# Substitutions in an antibody Fv modelled against a Copia-like N-terminal domain

The target is a retrotransposon Copia-like N-terminal domain-containing protein from rosids, possibly represented here by a single domain.

Target sequence: MGRIISLDGSNYHIWKGKMQDLLYVKELHVPVFEEKKPEDKTEDQWKLLHRQVCGLIRQWVDDNVRNHIENETDARSLWLKLEQM

Starting Fv: VH: QVHLVQSGAEVKEPGSSVTVSCKASGGFISIHTISWVRQAPGQGLEWMGGIKPSLGKVTSAQRFQGRVTFTADESTTTVYMDLSSLRSDDTAVYYCARRQVSYDFTDDSTTSKIETSWGQGTLVTVSS VL: EIVMTQSPATLSLSSGERATLSCRASRSVKDDLAWYQQKPGQAPRLLIYDASNLATGFSARFAGSGSGTEFTLTISSLQSEDSAIYYCQQDYIDRRWTFGQGTKVEIK

Structure prediction before any mutation:
């Protein structure tokens, strides 16, 4: 958990596990792993949370991977796109 | 575009068990809830439960607790439903379904989009 | 458990007529209500999600409305291909689903 490697297209399985753990530790997992907005959040809070999670994930991908996800604002869609690569 | 392909029809004896598989072709299952719904002949849809593979999170309807188990193999993108202690009223078509929710944050309002993919169904017949 | 009750059980109408299907939840499900269409021998198809949003691949003749405990599916001009059973489904809490018993729509 203390070491996150950048996703480079060859290390997805290792990266996935470490990134998932990081999201849980930071309590930023909900936009990726839950389908719907929690009832205690406003629409604006939910949008901001998704952007925060997307920004965090992008910090841990190599430039060639980042080009494919640079404009994603839905954290769940971003995660799925990385999984499909 | 995910396609859910289920295992073939089965004929079972009372008291036995059945395993129905559901393979996601063209997609992944790790962060999706894969739900199971059955439909007895001439009857409505009955939710049985589901699994979210990445979290190992399983939910089952009260009436099936103790008899149903859901497992997943992410490497093959396949989910399994095991139903034990079969009886004649378990005769039904068993469906798997994958729900995908996405959000569009590109305008003034947040809108959601839901897509639900269904497998073709698996007939399980329990001899009377 | 949230119980979903549909009415009528069967709706027989002529082609071109407006069909109105009702769904009542035993307690509020807010907007987390879906409608499914199922034809004989086929899996259900998602028709309406979040009470009023039309799913991809369906005609704008289908419209969903309502919130809380009372929901309606309207088919503005029945076509022969609309003959099917329609189910409402709540998706509100704990990823647990509950379906209504279904409304059969027949063209005659």
């Amino acid at each position: 958990m203390g070491r996150i490697i950048s996703l480079d297209g060859s290390n997805y399985h290792i990266w996935k596990g470490k990134m998932q753990d990081l999201l849980y530790v930071k309590e930023l997992h909900v936009p990726v792993f839950e389908e719907k907005k929690p009832e205690d959040k406003t629409e604006d809070q939910w949008k901001l949370l998704h952007r925060q999670v997307c920004g965090l994930i992008r910090q841990w991908v190599d430039d060639n991977v980042r080009n494919h996800i640079e404009n994603e604002t839905d954290a769940r869609s971003l995660w799925l796109k990385l999984e499909q690569m | 575009q995910v396609h859910l392909v289920q295992s073939g029809a089965e004929v079972k004896e009372p008291g036995s068990s059945v395993t129905v598989s559901c393979k996601a072709s063209g997609g992944f299952i790790s962060i999706h809830t894969i739900s199971w719904v059955r439909q007895a002949p001439g009857q409505g849809l009955e939710w049985m439960g589901g699994i979210k593979p990445s979290l190992g999170k399983v939910t089952s309807a009260q009436r099936f607790q103790g008899r149903v188990t859901f497992t997943a193999d992410e490497s093959t993108t396949t989910v399994y439903m095991d139903l034990s202690s079969l009886r004649s009223d378990d005769t039904a078509v068993y469906y798997c379904a994958r729900r995908q929710v996405s959000y569009d944050f590109t305008d003034d309002s947040t809108t959601s989009k839901i897509e639900t993919s269904w497998g073709q169904g698996t007939l399980v017949t329990v001899s009377s | 458990e949230i119980v979903m009750t549909q009415s009528p059980a069967t709706l027989s109408l002529s082609s071109g007529e407006r069909a109105t299907l009702s769904c009542r939840a035993s307690r509020s499900v807010k907007d987390d209500l879906a409608w499914y269409q199922q034809k004989p021998g086929q899996a259900p198809r998602l028709l309406i999600y979040d009470a009023s949003n039309l799913a991809t691949g369906f005609s704008a003749r289908f419209a969903g409305s309502g919130s809380g405990t009372e929901f309606t599916l309207t088919i503005s001009s029945l076509q022969s291909e609309d003959s099917a059973i329609y189910y409402c489904q709540q998706d509100y809490i704990d990823r647990r689903w509950t379906f209504g018993q279904g409304t059969k729509v027949e063209i005659k």

The site combines helical residues, including Trp46, His50, Arg76, Leu80 and Glu83, with charged loop residues such as Glu34, Glu35, Lys36 and Asp74. All structures and outcomes come from computation, and no binding has been measured.

Numbering is sequential along each chain. Binder residues are marked VH or VL, and unmarked residues belong to the target. Each step is compared with the parent sequence, the best design up to that point.

## Step 1: VH p.Arg99Gly / VL p.Lys30Arg

The calculation disfavors this pair. In the parent, VH Arg99 forms a salt bridge with Glu35, despite lying near the positive Lys36, and VL Lys30 pairs with Glu39. The variant has no reliable pose. Glycine cannot supply the first bridge, a plausible cost, although the VL substitution may also contribute.

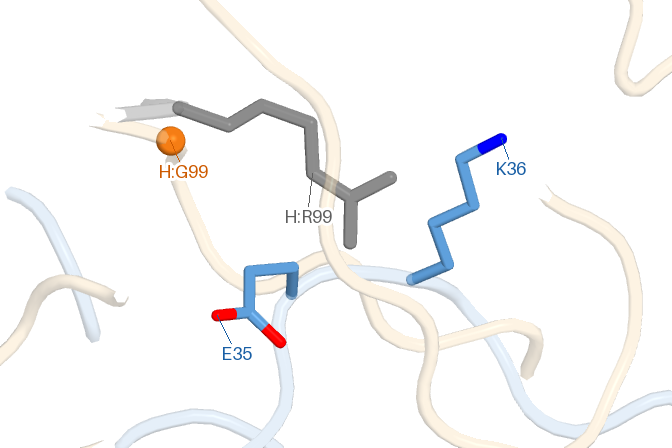
VH p.Arg99Gly near Glu35 and Lys36, overlaid on the parent pose, with the old side chain gray, the new orange and target residues blue. The close-ups each come from a single predicted structure, whose polar contacts are dashed; the discussion ignores those that don't recur across predictions.

## Step 2: VH p.Ser30Pro / VH p.Val101Pro

Both prolines together are disfavored, and the complex cannot be modelled with confidence. VH Ser30 originally hydrogen-bonds to Glu83, while VH Val101 rests against Glu35. Proline lacks a hydroxyl and restricts the backbone, so it may distort either CDR-H1 or CDR-H3.

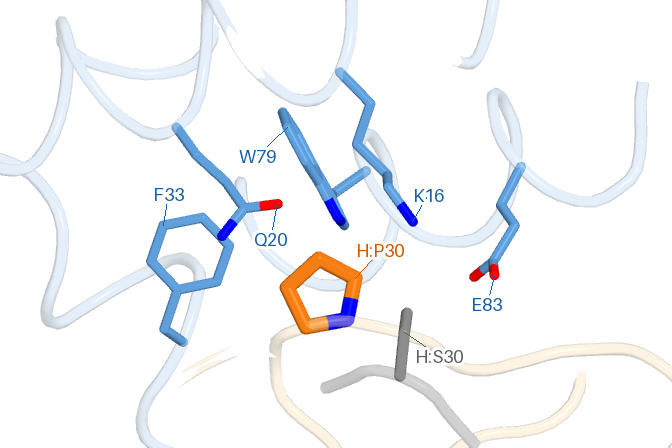
VH p.Ser30Pro with Lys16, Phe33 and Glu83.

## Step 3: VH p.Ser30Gln / VL p.Tyr92Lys

The calculation is essentially indifferent, and the parent stays. VH Gln30 only grazes Lys16 and Glu83, giving up the serine's hydrogen bond, and VH Tyr103 loses its backbone bond to Asp74. VL Lys92 replaces tyrosine packing on Glu39 with a salt bridge, which may offset those losses.

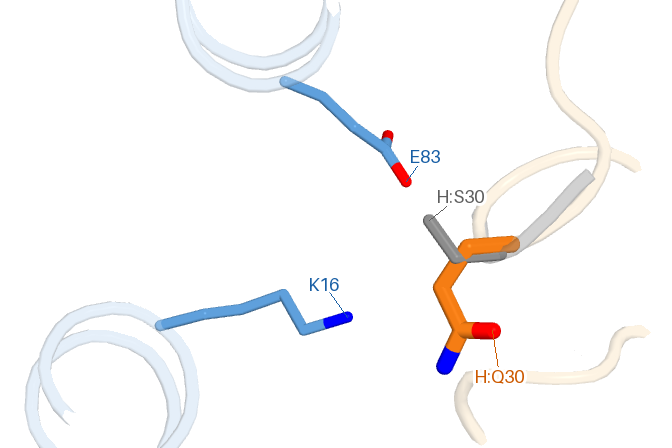
VH p.Ser30Gln beside Lys16 and Glu83.

## Step 4: VH p.Ile31Lys / VH p.Phe105Tyr

This variant is disfavored and yields no dependable pose. VH Ile31 normally packs against Phe33, Arg76, Trp79 and Leu80, and VH Phe105 against Trp46, Lys47, His50, Thr73 and Asp74. A positive charge probably suits the first, largely hydrophobic patch poorly, and an added hydroxyl could crowd the second.

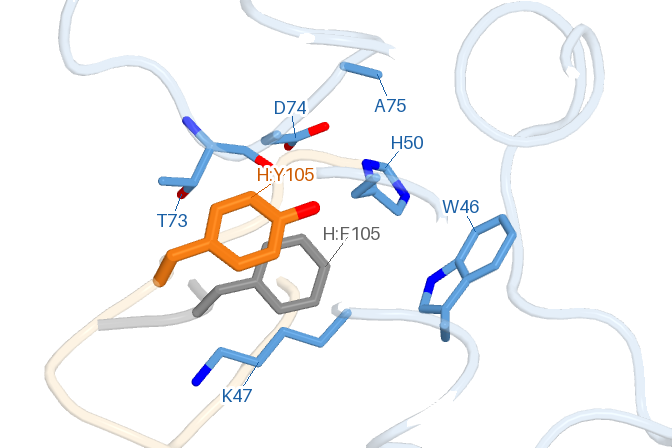
VH p.Phe105Tyr overlaid on the parent pose, near Trp46, Lys47, His50 and Asp74.

## Step 5: VH p.Ser30Arg / VL p.Asp91Glu

The parent is favored over this pair, whose placement is uncertain. The affected contacts are the VH Ser30 hydrogen bond to Glu83 and the VL Asp91 salt bridge to Lys36. Both new charges complement those partners, so the longer side chains or the nearby positive Lys16 may be the difficulty.

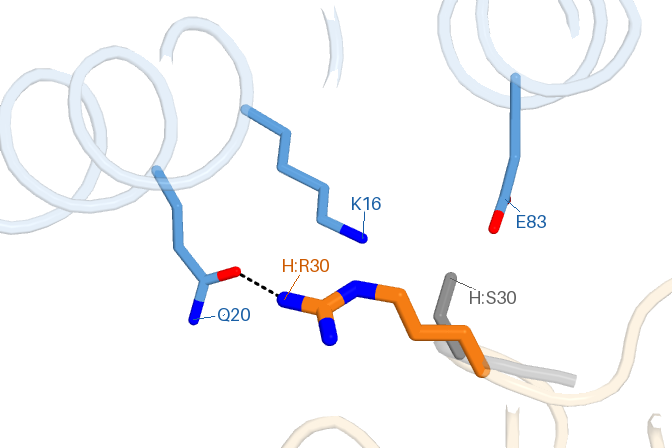
VH p.Ser30Arg with Lys16, Gln20 and Glu83.

## Step 6: VH p.Phe105Ile / VL p.Asp32Glu

These substitutions are disfavored, leaving no trustworthy model of the complex. Isoleucine removes the flat ring that VH Phe105 sets against Trp46 and His50. Glutamate keeps the charge with which VL Asp32 binds Lys36 but extends its reach. Either change of shape could spoil the fit.

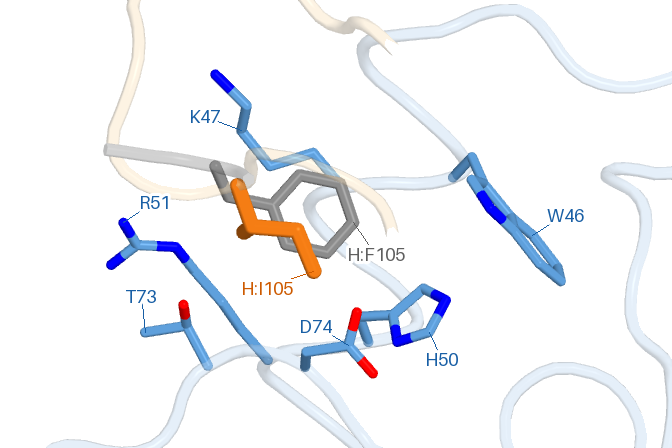
VH p.Phe105Ile among Trp46, Lys47, His50 and Thr73.

## Step 7: VH p.His32Gln / VL p.Asp91Leu

The calculation disfavors the combination and finds no convincing pose. VH His32 lies against Leu80 in the parent. Leucine cannot maintain the VL Asp91 salt bridge to Lys36, a likely penalty, though the loss of the histidine ring may matter too.

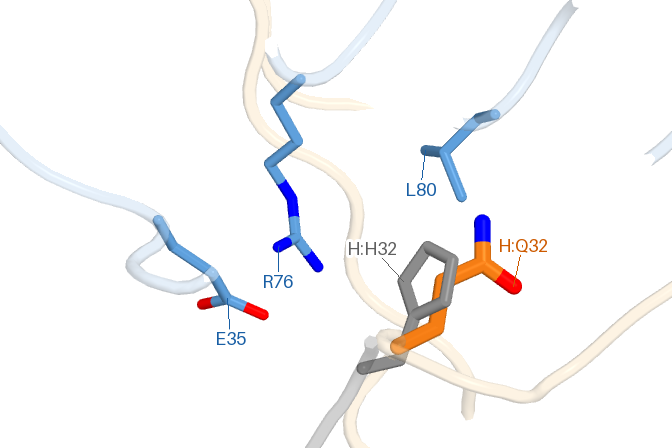
VH p.His32Gln with Glu35, Arg76 and Leu80.

## Step 8: VH p.Phe28Gly / VL p.Arg95Gly

Neither variant nor parent is clearly favored, so the parent is retained. VH Gly28 merely brushes Glu83, where phenylalanine covered Glu83 and Gln84. The VL Arg95 salt bridge to Glu34 disappears, as does a hydrogen bond from VH Thr33 to Glu35. These contacts appear dispensable in this background.

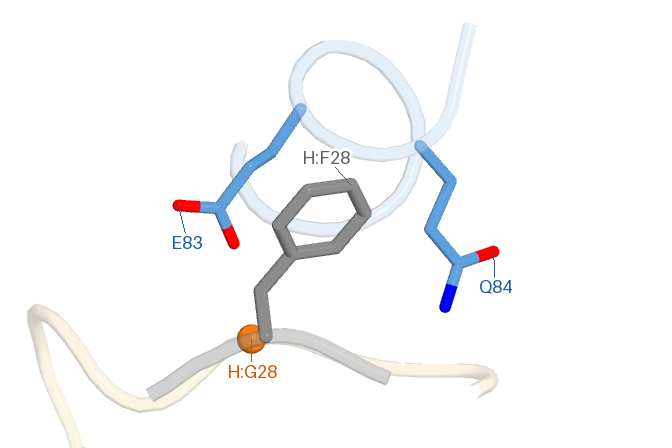
VH p.Phe28Gly beside Glu83 and Gln84.

## Step 9: VH p.Ser30Asn / VH p.Ile31Val

Although chemically modest, this pair is disfavored, with no reliable pose. Valine shortens the side chain with which VH Ile31 reaches Phe33, Trp79 and Leu80, while asparagine alters the hydrogen-bonding group that VH Ser30 offers Glu83. Looser packing is one possible explanation.

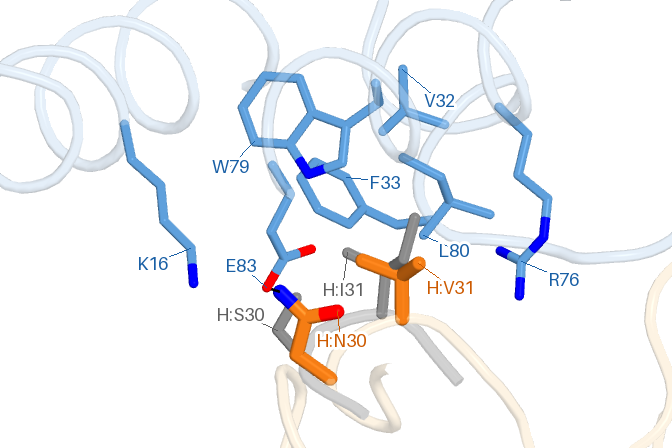
VH p.Ser30Asn and VH p.Ile31Val with Phe33, Arg76, Trp79, Leu80 and Glu83.

## Step 10: VH p.Ser54Leu / VH p.Tyr103Trp

The calculation strongly favors this variant, which becomes the parent sequence. VH Leu54 packs on Phe33, which serine hardly reached. VH Trp103 surrenders the tyrosine's hydrogen bond to the Lys37 backbone but extends its packing from Trp46 to His50 and Asp74, keeping its backbone bond to Asp74.

VH Val101 gains a backbone bond to Arg76. Losses include the VH Glu74 salt bridge to Lys16, VH Ile31 packing on Trp79 and VH Phe105 packing on Asp74. Broader nonpolar contact probably outweighs them, but the credit belongs to the pair.

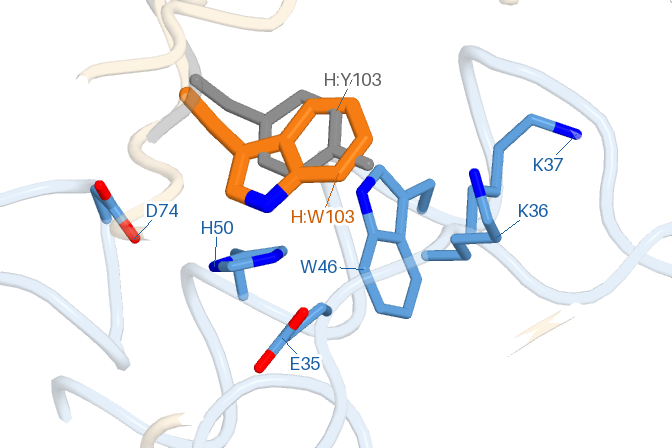
VH p.Tyr103Trp with Lys37, Trp46, His50 and Asp74.

## Step 11: VH p.Phe28Arg / VH p.Trp103His

This pair is disfavored. VH Arg28 touches Glu83 without forming a salt bridge and loses Gln84. VH His103 hydrogen-bonds to Asp74 but no longer packs on Trp46 or His50. VH Thr33 and VH Val101 lose their bonds to Glu35 and Arg76. New polar contacts from VH Lys57 and VH Phe105 apparently fail to compensate.

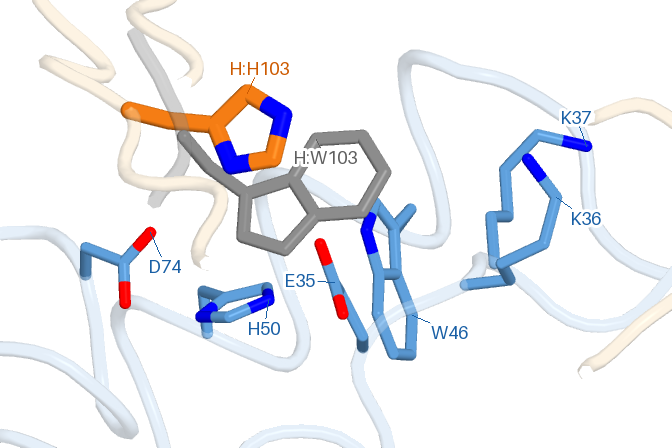
VH p.Trp103His with Trp46, His50 and Asp74.

## Step 12: VH p.Phe28Thr / VH p.Ser109Gly

Favored by the calculation, both substitutions are carried forward. VH Thr28 gives up Gln84 but both packs on and hydrogen-bonds to Glu83, a sensible match of hydroxyl to carboxylate. VH Gly109 skims Glu43, whereas serine had no stable contact, and may let CDR-H3 settle differently. VH Lys57 gains a salt bridge to Glu34.

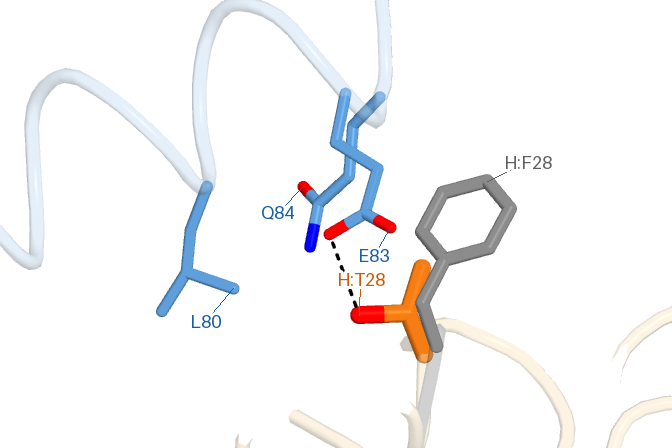
VH p.Phe28Thr with Leu80, Glu83 and Gln84.

## Step 13: VH p.Ile31Leu / VH p.Trp103Tyr

Here the variant is strongly disfavored. VH Leu31 trades packing on Arg76 for Trp79. VH Tyr103 recovers the bond to the Lys37 backbone but packs only on Trp46, whereas tryptophan in this parent also covers Lys36, Lys37, His50 and Asp74. VH Gln100 and VH Val101 lose their bonds to Arg76. The result supports a role for the larger ring without isolating it.

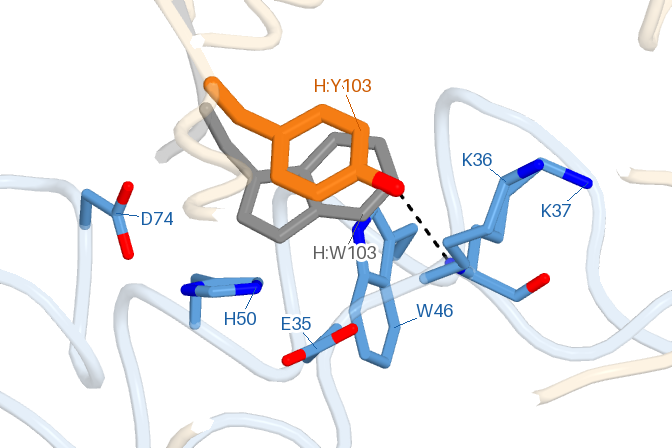
VH p.Trp103Tyr with Lys36, Lys37, Trp46, His50 and Asp74.

## Step 14: VH p.Leu54Met / VH p.Val101Leu

The calculation disfavors these substitutions by a wide margin. VH Met54 keeps Phe33 and adds Gln20, and VH Leu101 preserves the valine's contacts with Glu35 and Arg76. Elsewhere, VH Ser30 regains its bond to Glu83, while VH Gln100 loses Arg76 and VH Trp103 loses Lys36. Such small shifts hardly explain so large a decline.

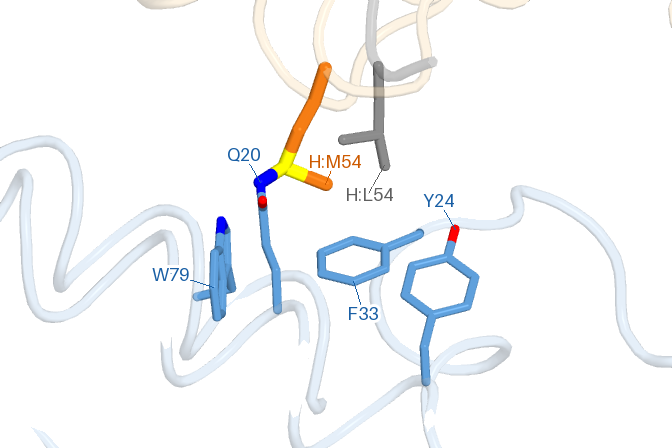
VH p.Leu54Met with Gln20, Tyr24 and Phe33.

## Step 15: VH p.Gln100Arg / VH p.Ser102Thr

This variant is favored and replaces the parent sequence. VH Arg100 drops the glutamine's hydrogen bond to Arg76 and only skirts Leu80. VH Thr102 lightly contacts Asp74 and Ser77, as serine did, and now Leu80, while VH Leu54 adds packing on Gln20. The contacts leave the gain unexplained, though branched threonine might steady the loop.

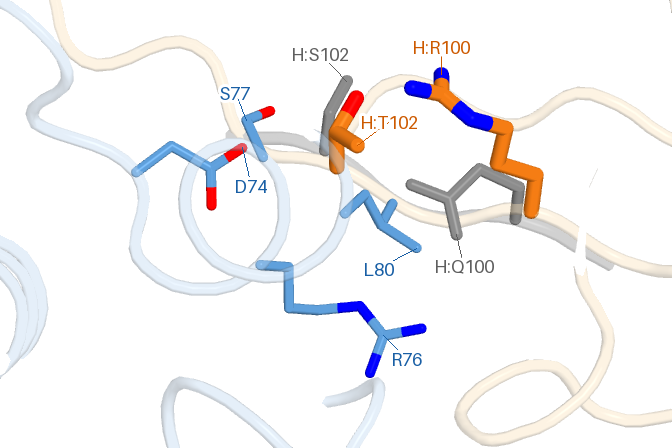
VH p.Gln100Arg and VH p.Ser102Thr with Asp74, Arg76, Ser77 and Leu80.

## Step 16: VH p.Thr28Ile / VH p.Ser30Gly

The pair is heavily disfavored. VH Ile28 still packs on Glu83 but cannot hydrogen-bond to it, and VH Gly30 replaces a serine that now makes only slight contact. VH Leu54 and VH Trp103 gain packing on Lys16 and Lys37, respectively. Removing both hydroxyls near Glu83, or loosening CDR-H1, may underlie the decline.

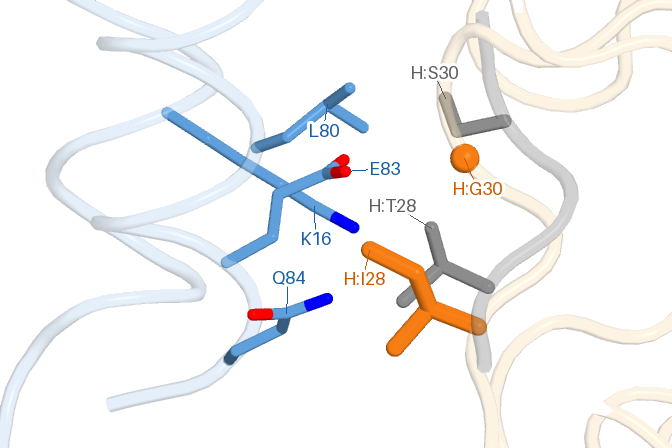
VH p.Thr28Ile and VH p.Ser30Gly with Lys16, Glu83 and Gln84.

## Step 17: VH p.Asp107Leu / VH p.Asp108Ser

The calculation shows no real preference, and the parent stands. Neither position contacts the target steadily before or after substitution, which probably explains why removing two negative charges from CDR-H3 matters so little.

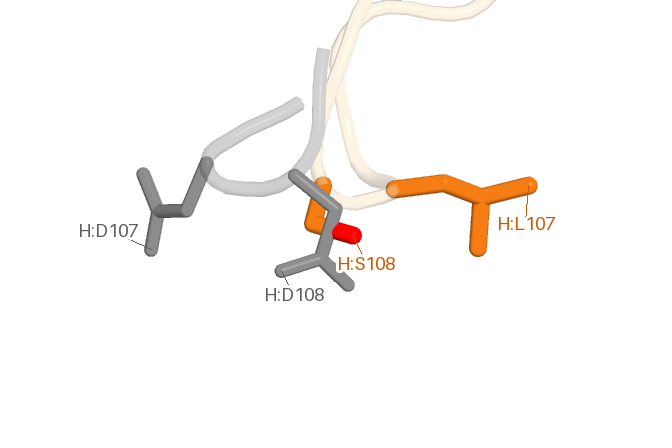
VH p.Asp107Leu and VH p.Asp108Ser, with the parent overlaid on the variant pose and no target residue near enough to draw.

## Final design and target preferences

The best design is that of step 15, strongly favored over the start and with a confidently predicted interface. It carries VH p.Phe28Thr / p.Ser54Leu / p.Gln100Arg / p.Ser102Thr / p.Tyr103Trp / p.Ser109Gly, with VL unchanged.

Final Fv: VH: QVHLVQSGAEVKEPGSSVTVSCKASGGTISIHTISWVRQAPGQGLEWMGGIKPLLGKVTSAQRFQGRVTFTADESTTTVYMDLSSLRSDDTAVYYCARRRVTWDFTDDGTTSKIETSWGQGTLVTVSS VL: EIVMTQSPATLSLSSGERATLSCRASRSVKDDLAWYQQKPGQAPRLLIYDASNLATGFSARFAGSGSGTEFTLTISSLQSEDSAIYYCQQDYIDRRWTFGQGTKVEIK

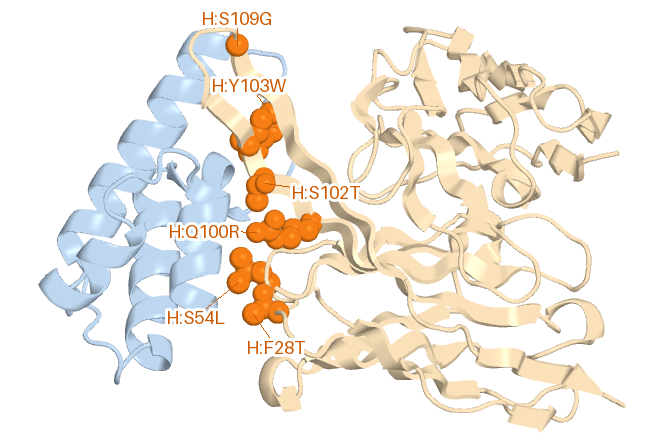
The final complex, with the target pale blue, the binder pale orange and substituted side chains as orange spheres.

The predictions favor large aromatic side chains against Trp46 and His50, supplied by VH Trp103 and VH Phe105. They also favor branched aliphatic residues around Phe33, with VH Ile31 reaching Trp79 and Leu80 and VH Leu54 reaching Gln20. Polar contacts complete the modelled interface: VH Thr28 meets Glu83, VH Lys52 meets Glu34, VH Thr33 and VH Arg99 meet Glu35, and VL Asp32 and VL Asp91 meet Lys36. Backbone bonds secure Asp74 and Arg76.

Because every step changes two residues, single-position preferences remain inferences. The predictions argue against smaller rings at VH 103, prolines at VH 30 and 101, and removing the charges facing Glu35 and Lys36. Even conservative replacements at VH 31, 54, 101 and 105 occur only in disfavored variants, whereas VH 107 and 108 appear free to vary.